How can a small protein grip a surface where greasy and charged side chains lie side by side? Covering nonpolar groups releases water, but covering a charge is costly unless it finds a partner. That is the problem posed by this site on a phage tail assembly chaperone from Pseudomonadaceae.

Target sequence: MRKEDFYTKPNADKGVKMPLMQADGSQSEHWLMVRGIDSDAFRKTKFEGARAMRDLPANASDWDRAEARDESVMNSLVALVADWSFEEPCTPEAVREFLSNAPLIADAVDSVAADRSRFFGIASEPSSSTPKQS

Starting minibinder, 92 residues: SFTLAEKAKRRSQNRIMLRIFLEYLEEALDEVKGKDKELFSKISDFYDEVKEAKDKLDKTSYEEYDEGDEAKFNKVEEGFYDIKSLFDDFLQ

Structure prediction before any mutation:
């Protein structure tokens, strides 16, 4: 076992393949490449999210607060999707639309990204521990 | 009561938002450490409360998510804005 086997950042930057599950629980042909929380892309949104929360005015309504929260959630999730198997270009706008309409997939993206065990130097294969998506 | 679709959406959004709160509080703790002992203690105690709430949701399936979980999140969110106000004052 080498010291690099303990590194998570290189694979977090590249992402890991997360298979998309169908409603019946079976695996589809589609996948997302999900970055880890140690990635540069995610760390950037973390810092930007902190500033956005700091900038929320003291007199913000409950609706304004809820909208800011929804935006912060979605910005962080969009940063975690590096690529996908769909034919459409994997743009931030397309990812946002997809995840906003697929909350179980959005939750799975966050769960995969937060699980550092998936990003160690040798772990690159899809796992039976893929979060429930349906 | 919540429909299954509402449970999935609410649990997902709230669980992710608790992560965002934890990240904010970690940055706040780093900034306050060694500078304001009382504020550091308040943020640290609240961090533990948020962590407990997130750990609960991490173990709760979306089918099991209920009004009690929603009420707990709303309380934590209210506390977060109280902490944010104190931290904003610290940064002045």
């Amino acid at each position: 076992m080498r010291k690099e086997d303990f590194y998570t950042k290189p694979n977090a930057d590249k992402g890991v393949k997360m298979p998309l599950m169908q409603a019946d629980g079976s695996q589809s042909e589609h996948w997302l490449m999900v970055r880890g929380i140690d990635s540069d892309a995610f760390r950037k949104t973390k810092f930007e999210g902190a500033r956005a929360m700091r900038d929320l005015p003291a007199n913000a309504s409950d609706w304004d607060r809820a909208e800011a929260r929804d935006e912060s959630v979605m910005n962080s999730l969009v940063a975690l999707v590096a690529d996908w198997s769909f034919e459409e270009p994997c743009t931030p706008e397309a990812v946002r639309e997809f995840l906003s309409n697929a909350p179980l997939i959005a939750d799975a993206v966050d769960s995969v990204a937060a699980d550092r065990s998936r990003f160690f130097g040798i772990a690159s294969e899809p796992s039976s521990s893929t979060p429930k998506q349906s | 009561s919540f429909t299954l679709a509402e449970k999935a959406k609410r649990r997902s959004q709230n669980r992710i938002m608790l992560r965002i709160f934890l990240e904010y509080l970690e940055e706040a703790l780093d900034e306050v450490k060694g500078k304001d002992k009382e504020l550091f203690s308040k943020i640290s105690d609240f961090y533990d409360e948020v962590k407990e709430a997130k750990d609960k949701l991490d173990k709760t399936s979306y089918e099991e998510y209920d009004e009690g979980d929603e009420a707990k999140f709303n309380k934590v969110e209210e506390g977060f804005y109280d902490i944010k106000s104190l931290f904003d004052d610290f940064l002045q």

Nothing here is measured: the structures and all effects on binding are model predictions. The binder meets the target mainly through its first and third helices. Each step mutates the template, meaning the best binder design so far.

## Step 1: I16K, E63D, F80W

Q: Do I16K, E63D and F80W together make a better or a worse binder?

A: A far worse one is predicted, with no reliable placement on the target. In the template, Ile16 rests against target Val73, Leu77 and Asp110, loop residue Glu63 pairs with target Lys132, and Phe80 touches target Met53. Burying lysine's charge at position 16 is a plausible cause, but the mutations cannot be separated.

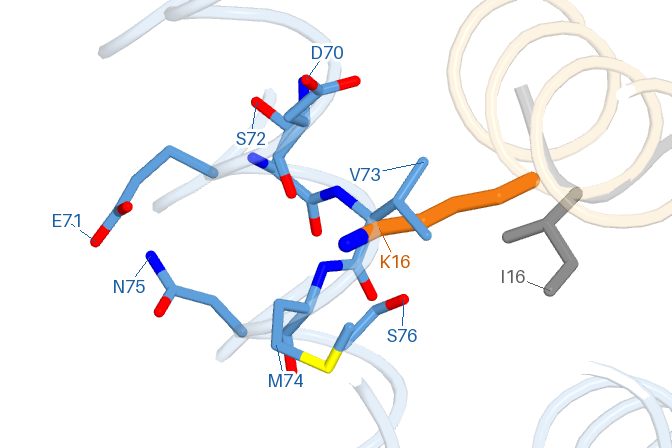
I16K overlaid on the template's pose near target Ser72, Val73 and Ser76, with the old side chain gray, the new one orange and target residues blue. Dashes in these pictures mark polar contacts in a single prediction; some don't hold up in repeat predictions, and the text doesn't count them.

## Step 2: Y81Q

Q: Is binding gained or reduced with Y81Q?

A: Reduced, the model predicts. Tyr81, on binder helix 3, lies against target Met53, Leu56 and Arg65, whereas glutamine only grazes Met53 and Arg65. A broad ring probably covers this patch better than a narrow, polar amide.

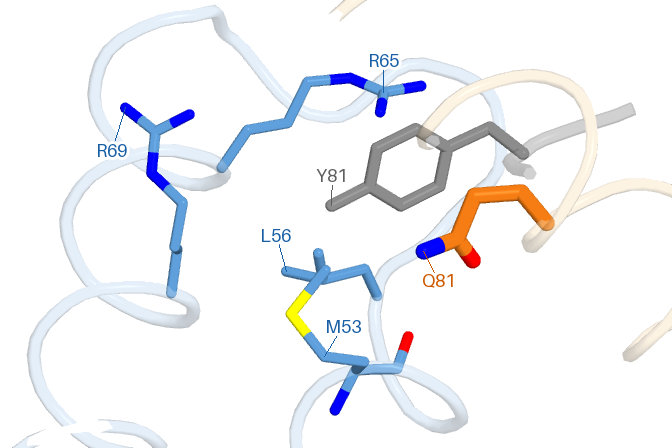
Y81Q beside target Met53, Leu56, Arg65 and Arg69.

## Step 3: K84F

Q: Is the K84F variant a stronger binder than the template?

A: No, it is predicted to be far weaker. Lys84, on binder helix 3, hydrogen-bonds to the backbone of target Met53, Arg54 and Leu56. Phenylalanine leans on target Ala50 and Arg54 but cannot donate those bonds, which likely explains much of the loss. Binder Arg15 also loses polar contacts, and new salt bridges elsewhere do not compensate.

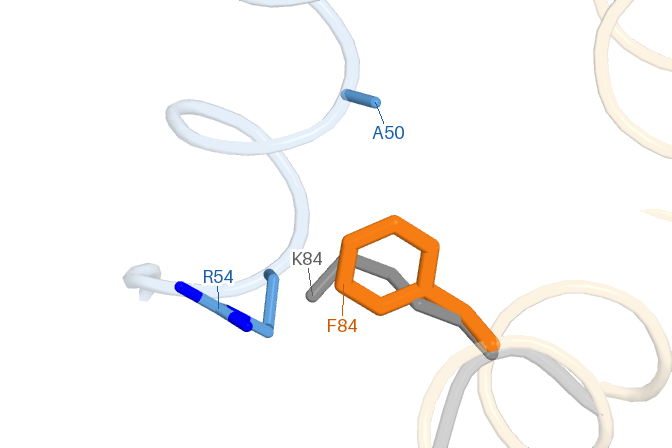
K84F near target Ala50 and Arg54, with the old binder overlaid on the new pose.

## Step 4: E27Q, E70Q, Y81F

Q: Is the combination of E27Q, E70Q and Y81F an upgrade over the template?

A: Yes, it is a predicted upgrade, and all three mutations enter the template. Binder Phe81 keeps tyrosine's contacts with target Met53, Leu56 and Arg65, so the hydroxyl seems dispensable. Binder position 27 only brushes the target before and after, and position 70 makes no lasting contact. Two negative charges are gone, but the contacts do not reveal which change helps.

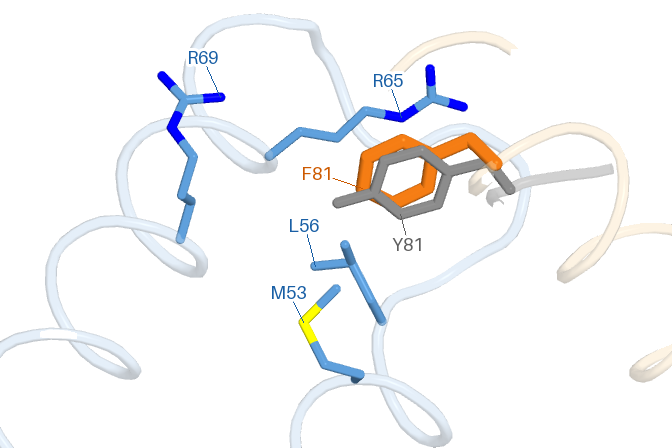
Y81F among target Met53, Leu56, Arg65 and Arg69.

## Step 5: Q13R

Q: Is the Q13R variant worth synthesizing for tighter binding?

A: No, it is expected to bind worse. Gln13, on binder helix 1, skims target Asp70 and Val73. Arginine forms a salt bridge with Asp70 but also approaches the positive target Arg69. Repulsion and the cost of shedding water may outweigh the new pairing.

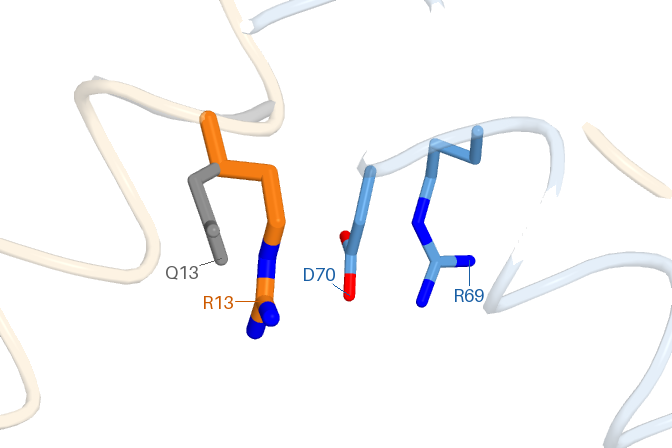
Q13R near target Arg69 and Asp70.

## Step 6: F81N

Q: How does the F81N variant fare compared with the template?

A: It fares far worse in the model. Asparagine hydrogen-bonds to target Arg65 but gives up the ring's packing against target Met53, Leu56 and Arg65. As with glutamine, a small polar group seems a poor substitute for a broad nonpolar face.

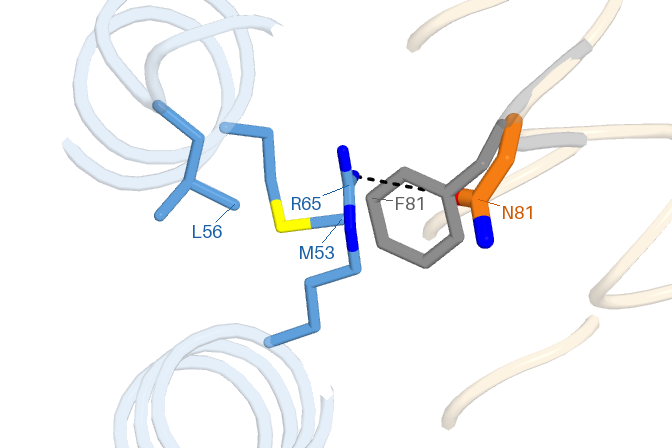
F81N beside target Met53, Leu56 and Arg65.

## Step 7: R15G, E31S, K84R

Q: Do R15G, E31S and K84R turn the template into a better or a worse binder?

A: A far worse one by prediction, and no dependable complex emerges. In the template, Arg15 bonds with target Asp107, Asp110 and Ser111, Glu31 pairs with target Arg54, and Lys84 holds the target backbone. All these polar links are disturbed at once, and glycine may also loosen helix 1, so no single mutation can be blamed.

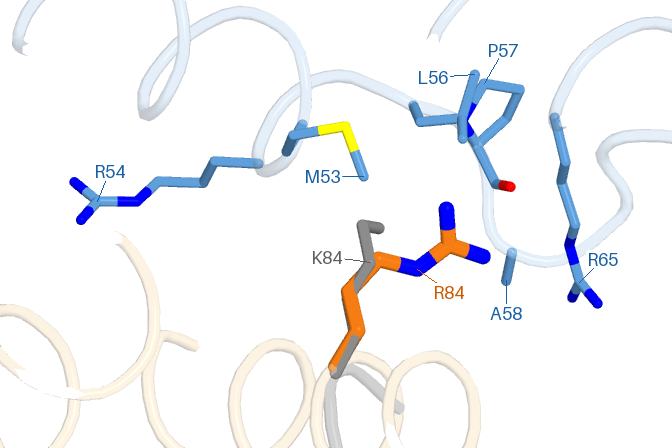
K84R overlaid on the template's pose near target Met53, Arg54 and Leu56.

## Step 8: A8L

Q: Does A8L increase or reduce binding?

A: It greatly reduces predicted binding. Ala8, on binder helix 1, sits against target Leu104. Leucine reaches target Pro103 too, while binder Lys9 loses its contact with that proline. The larger side chain may wedge apart surfaces that need to lie close.

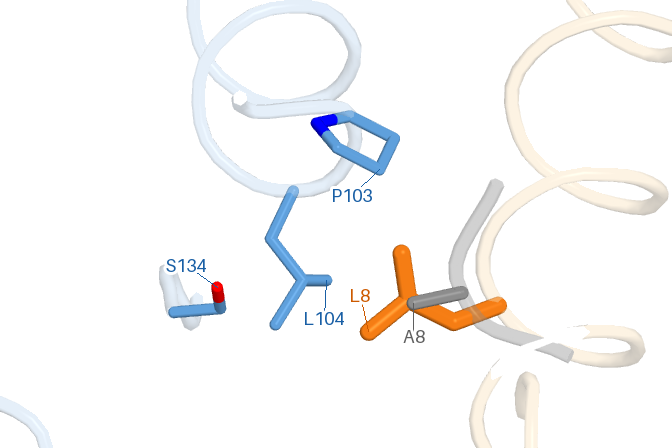
A8L next to target Pro103 and Leu104.

## Step 9: I16Y, M17Q, L91Q

Q: Is the variant with I16Y, M17Q and L91Q stronger than the template?

A: No, it is computed to be far weaker, and its position on the target is uncertain. In the template, Ile16 and Met17 share target Val73, and Leu91 lies along target Arg54. Bulk at position 16 or polarity at 17 and 91 could each spoil this nonpolar packing.

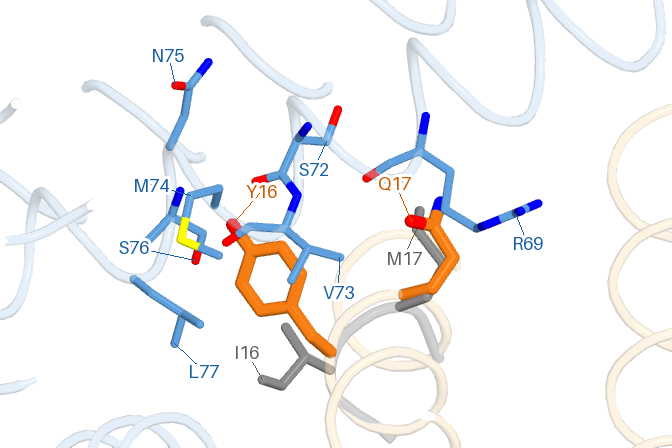
I16Y and M17Q overlaid on the template's pose near target Arg69, Val73 and Leu77.

## Step 10: D69N

Q: Is D69N an upgrade for binding?

A: No, the prediction is a sideways move, and the template keeps Asp69. Neither the acid nor the amide at this helix 3 position stays in contact with the target, which fits the neutral result.

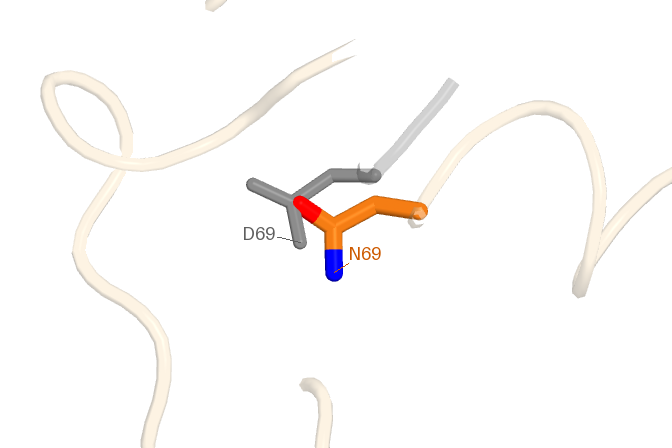
D69N, with no target residue near enough to be drawn.

## Step 11: F81H

Q: Is F81H worth making if the goal is tighter binding?

A: No, it is expected to bind far worse. Histidine keeps the contact with target Arg65 but loses target Met53 and Leu56. A ring alone apparently does not suffice when it is smaller and more polar than phenylalanine's.

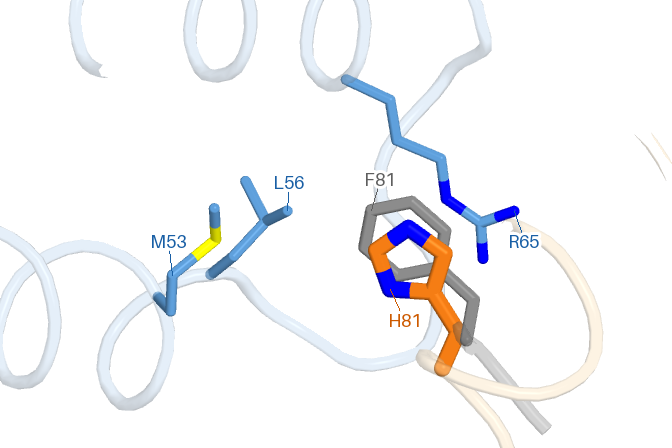
F81H beside target Met53, Leu56 and Arg65.

## Step 12: A5D

Q: How does the A5D variant fare against the target?

A: It fares far better in the model and becomes the template. Binder Ala5 has no lasting contact, while Asp5 rests on target Pro103. Along helix 1, binder Lys9 and Ser12 leave that proline, and binder Arg11, Gln13 and Met17 gain contacts with target Ser111, Val73 and Met53, respectively. The aspartate forms no salt bridge with the target, so the gain may come from reseating the helix. An acid near a helix's N-terminus can also stabilize it.

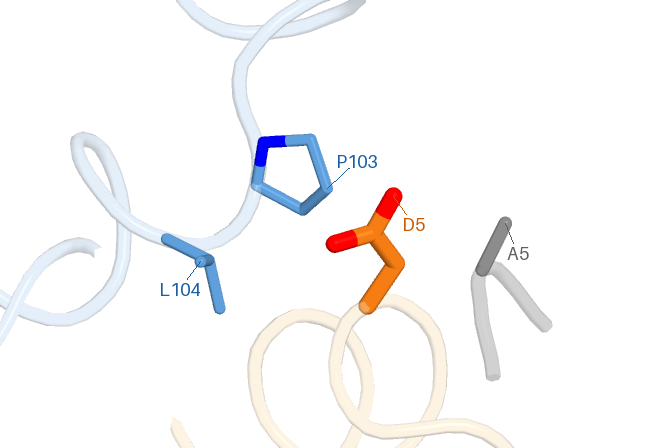
A5D near target Pro103 and Leu104.

## Step 13: Q13R

Q: With Asp5 in the binder, is the Q13R variant stronger than the template?

A: No, it is predicted to be far weaker. Arginine keeps glutamine's contact with target Val73 and pairs with target Asp70, but again sits near target Arg69. Binder Arg11 loses its bond to target Ser111, and binder Ile20 parts from target Lys46 and Gly49. Accommodating the charge may disturb the helix's fit.

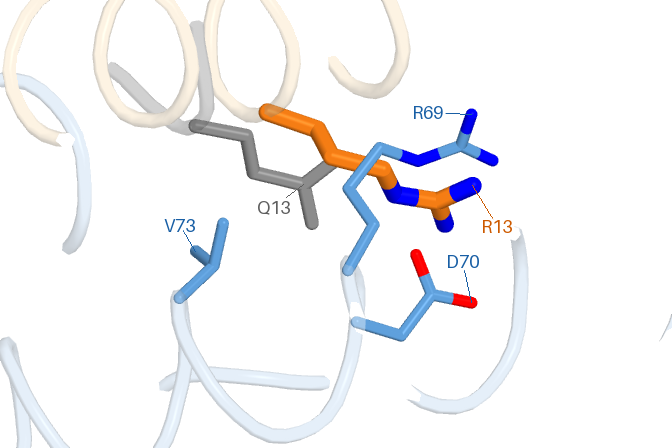
Q13R among target Arg69, Asp70 and Val73.

## Step 14: A8V

Q: Is A8V an upgrade over the template?

A: No, it is a large predicted downgrade. Valine touches target Pro103, Leu104 and Asp107, just as alanine now does, but binder Arg11 loses target Ser111 and binder Tyr62 loses target Asp107. Together with leucine's result, this suggests there is little room at position 8.

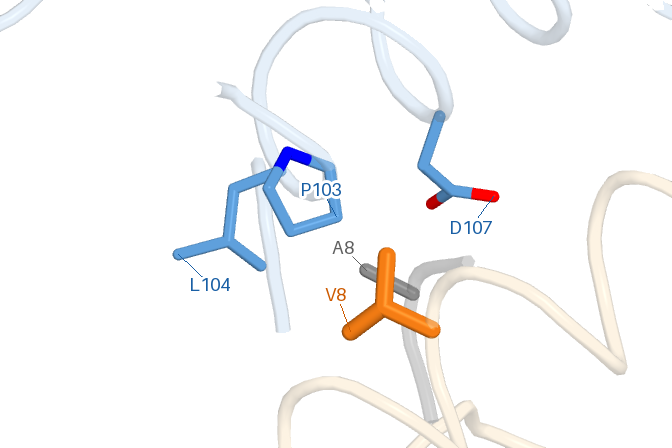
A8V against target Pro103, Leu104 and Asp107.

## Step 15: R19I

Q: Is the R19I variant worth synthesizing for tighter binding?

A: Likely so: it is predicted to bind better and becomes the template. Arg19, on binder helix 1, touches target Phe42 and pairs with target Asp110. Isoleucine packs against target Phe42 and Lys46, while binder Arg11 picks up a salt bridge to Asp110. The binder thus seems to gain nonpolar packing without leaving that acid short of partners.

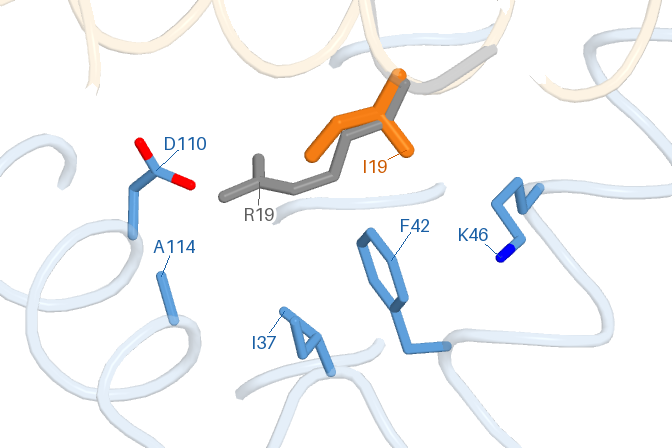
R19I near target Phe42, Lys46 and Asp110.

## Step 16: A8Y, I20L, F81W

Q: How does the variant with A8Y, I20L and F81W compare with the template?

A: It fares far worse in the model. Binder Tyr8 and Trp81 keep their predecessors' partners, while Leu20 retains target Ser72 and trades target Gly49 for Lys46 and Val73. Earlier results make crowding at position 8 a likely contributor, though the other mutations are not tested alone.

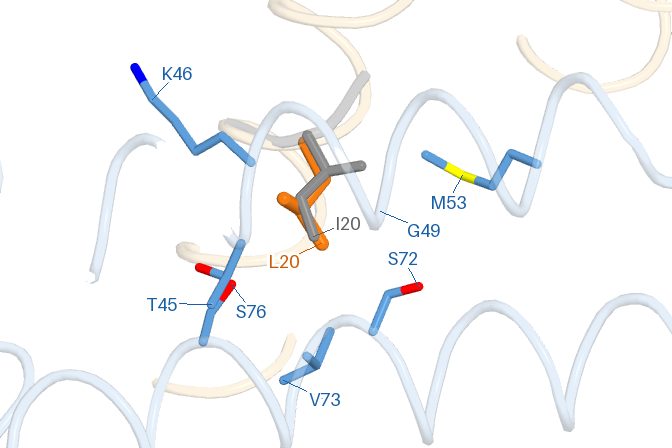
I20L among target Lys46, Gly49, Ser72 and Val73.

## Step 17: R11K, I16V, Y24F

Q: Do R11K, I16V and Y24F make a better or a worse binder?

A: Neither; predicted binding stays comparable, and the template stands. Binder Lys11 keeps the salt bridge to target Asp107 but loses Asp110 and Ser111. Binder Val16 still covers target Val73 and Leu77, and binder Phe24 still covers target Ala50, Met53 and Arg54. Preserving each side chain's character probably makes the set tolerable.

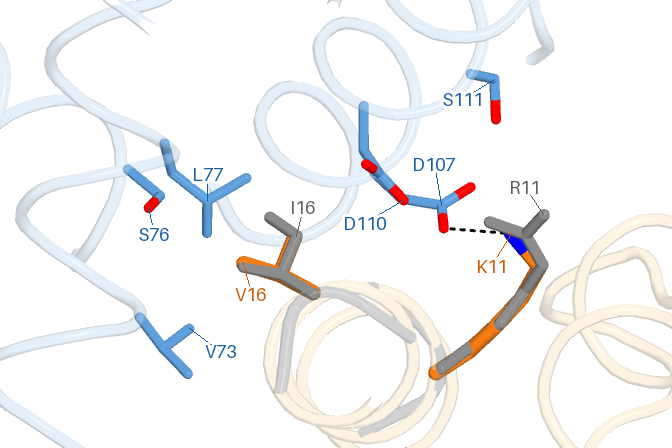
I16V and R11K near target Val73, Leu77, Asp107 and Asp110.

## Step 18: S12T, Q13R, R15H

Q: Is binding gained or reduced with S12T, Q13R and R15H?

A: Neither; it is about unchanged in the model, and none is carried forward. Binder Thr12 adds contact with target Leu77 and a hydrogen bond to target Asp107. Binder His15 hydrogen-bonds to target Asp110 in place of a salt bridge. Binder Arg13 remains near target Arg69, and since it is unfavorable alone, its companions may offset its cost.

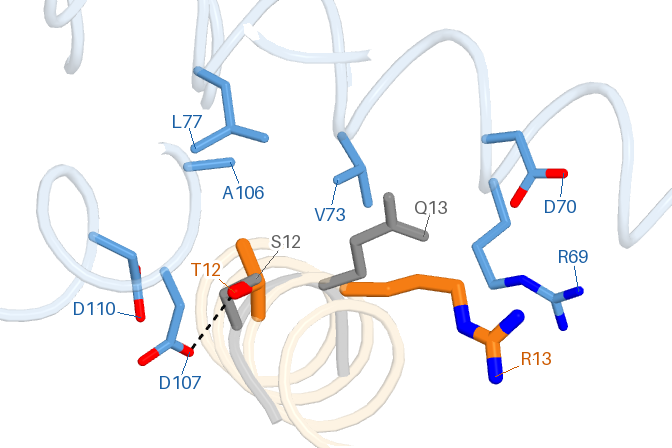
S12T and Q13R near target Arg69, Val73, Leu77 and Asp107.

## The resulting design

The best design overall comes from step 15. It carries A5D, R19I, E27Q, E70Q and Y81F, has a confidently modelled interface, and is predicted to bind far better than the start.

Final sequence: SFTLDEKAKRRSQNRIMLIIFLEYLEQALDEVKGKDKELFSKISDFYDEVKEAKDKLDKTSYEEYDEGDQAKFNKVEEGFFDIKSLFDDFLQ

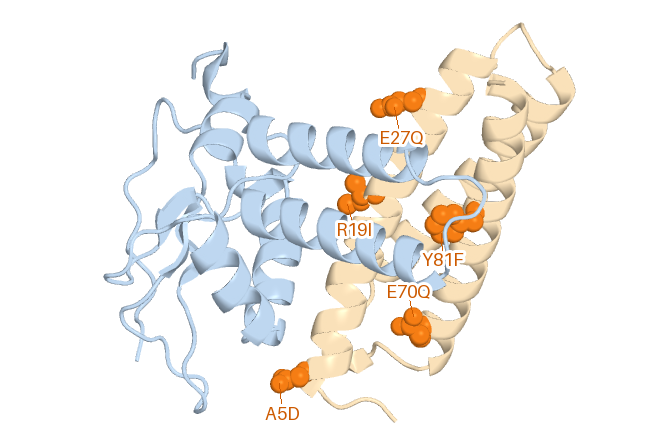
The final complex, with the target pale blue, the binder pale orange and side chains that differ from the start as orange spheres.

## What this target wants

The predictions favor a nonpolar stripe on binder helix 1: an aliphatic residue at 16 against target Val73 and Leu77, isoleucine at 19 against target Phe42 and Lys46, and an aromatic ring at 24 over target Ala50 and Met53. On helix 3, they favor phenylalanine at 81 against target Leu56 and Arg65, and lysine at 84 to hydrogen-bond to the target backbone.

Toward the start of helix 1, they favor aspartate at 5 and a small alanine at 8, both beside target Pro103. Binder positions 11 and 15 suit positive or hydrogen-bonding side chains facing target Asp107 and Asp110.

The predictions argue against enlarging position 8, putting a smaller polar residue at 81, replacing the lysine at 84 with a nonpolar ring, or adding arginine alone at 13, near target Arg69. Charge or bulk at 16 also looks risky, although that evidence comes only from combined mutations.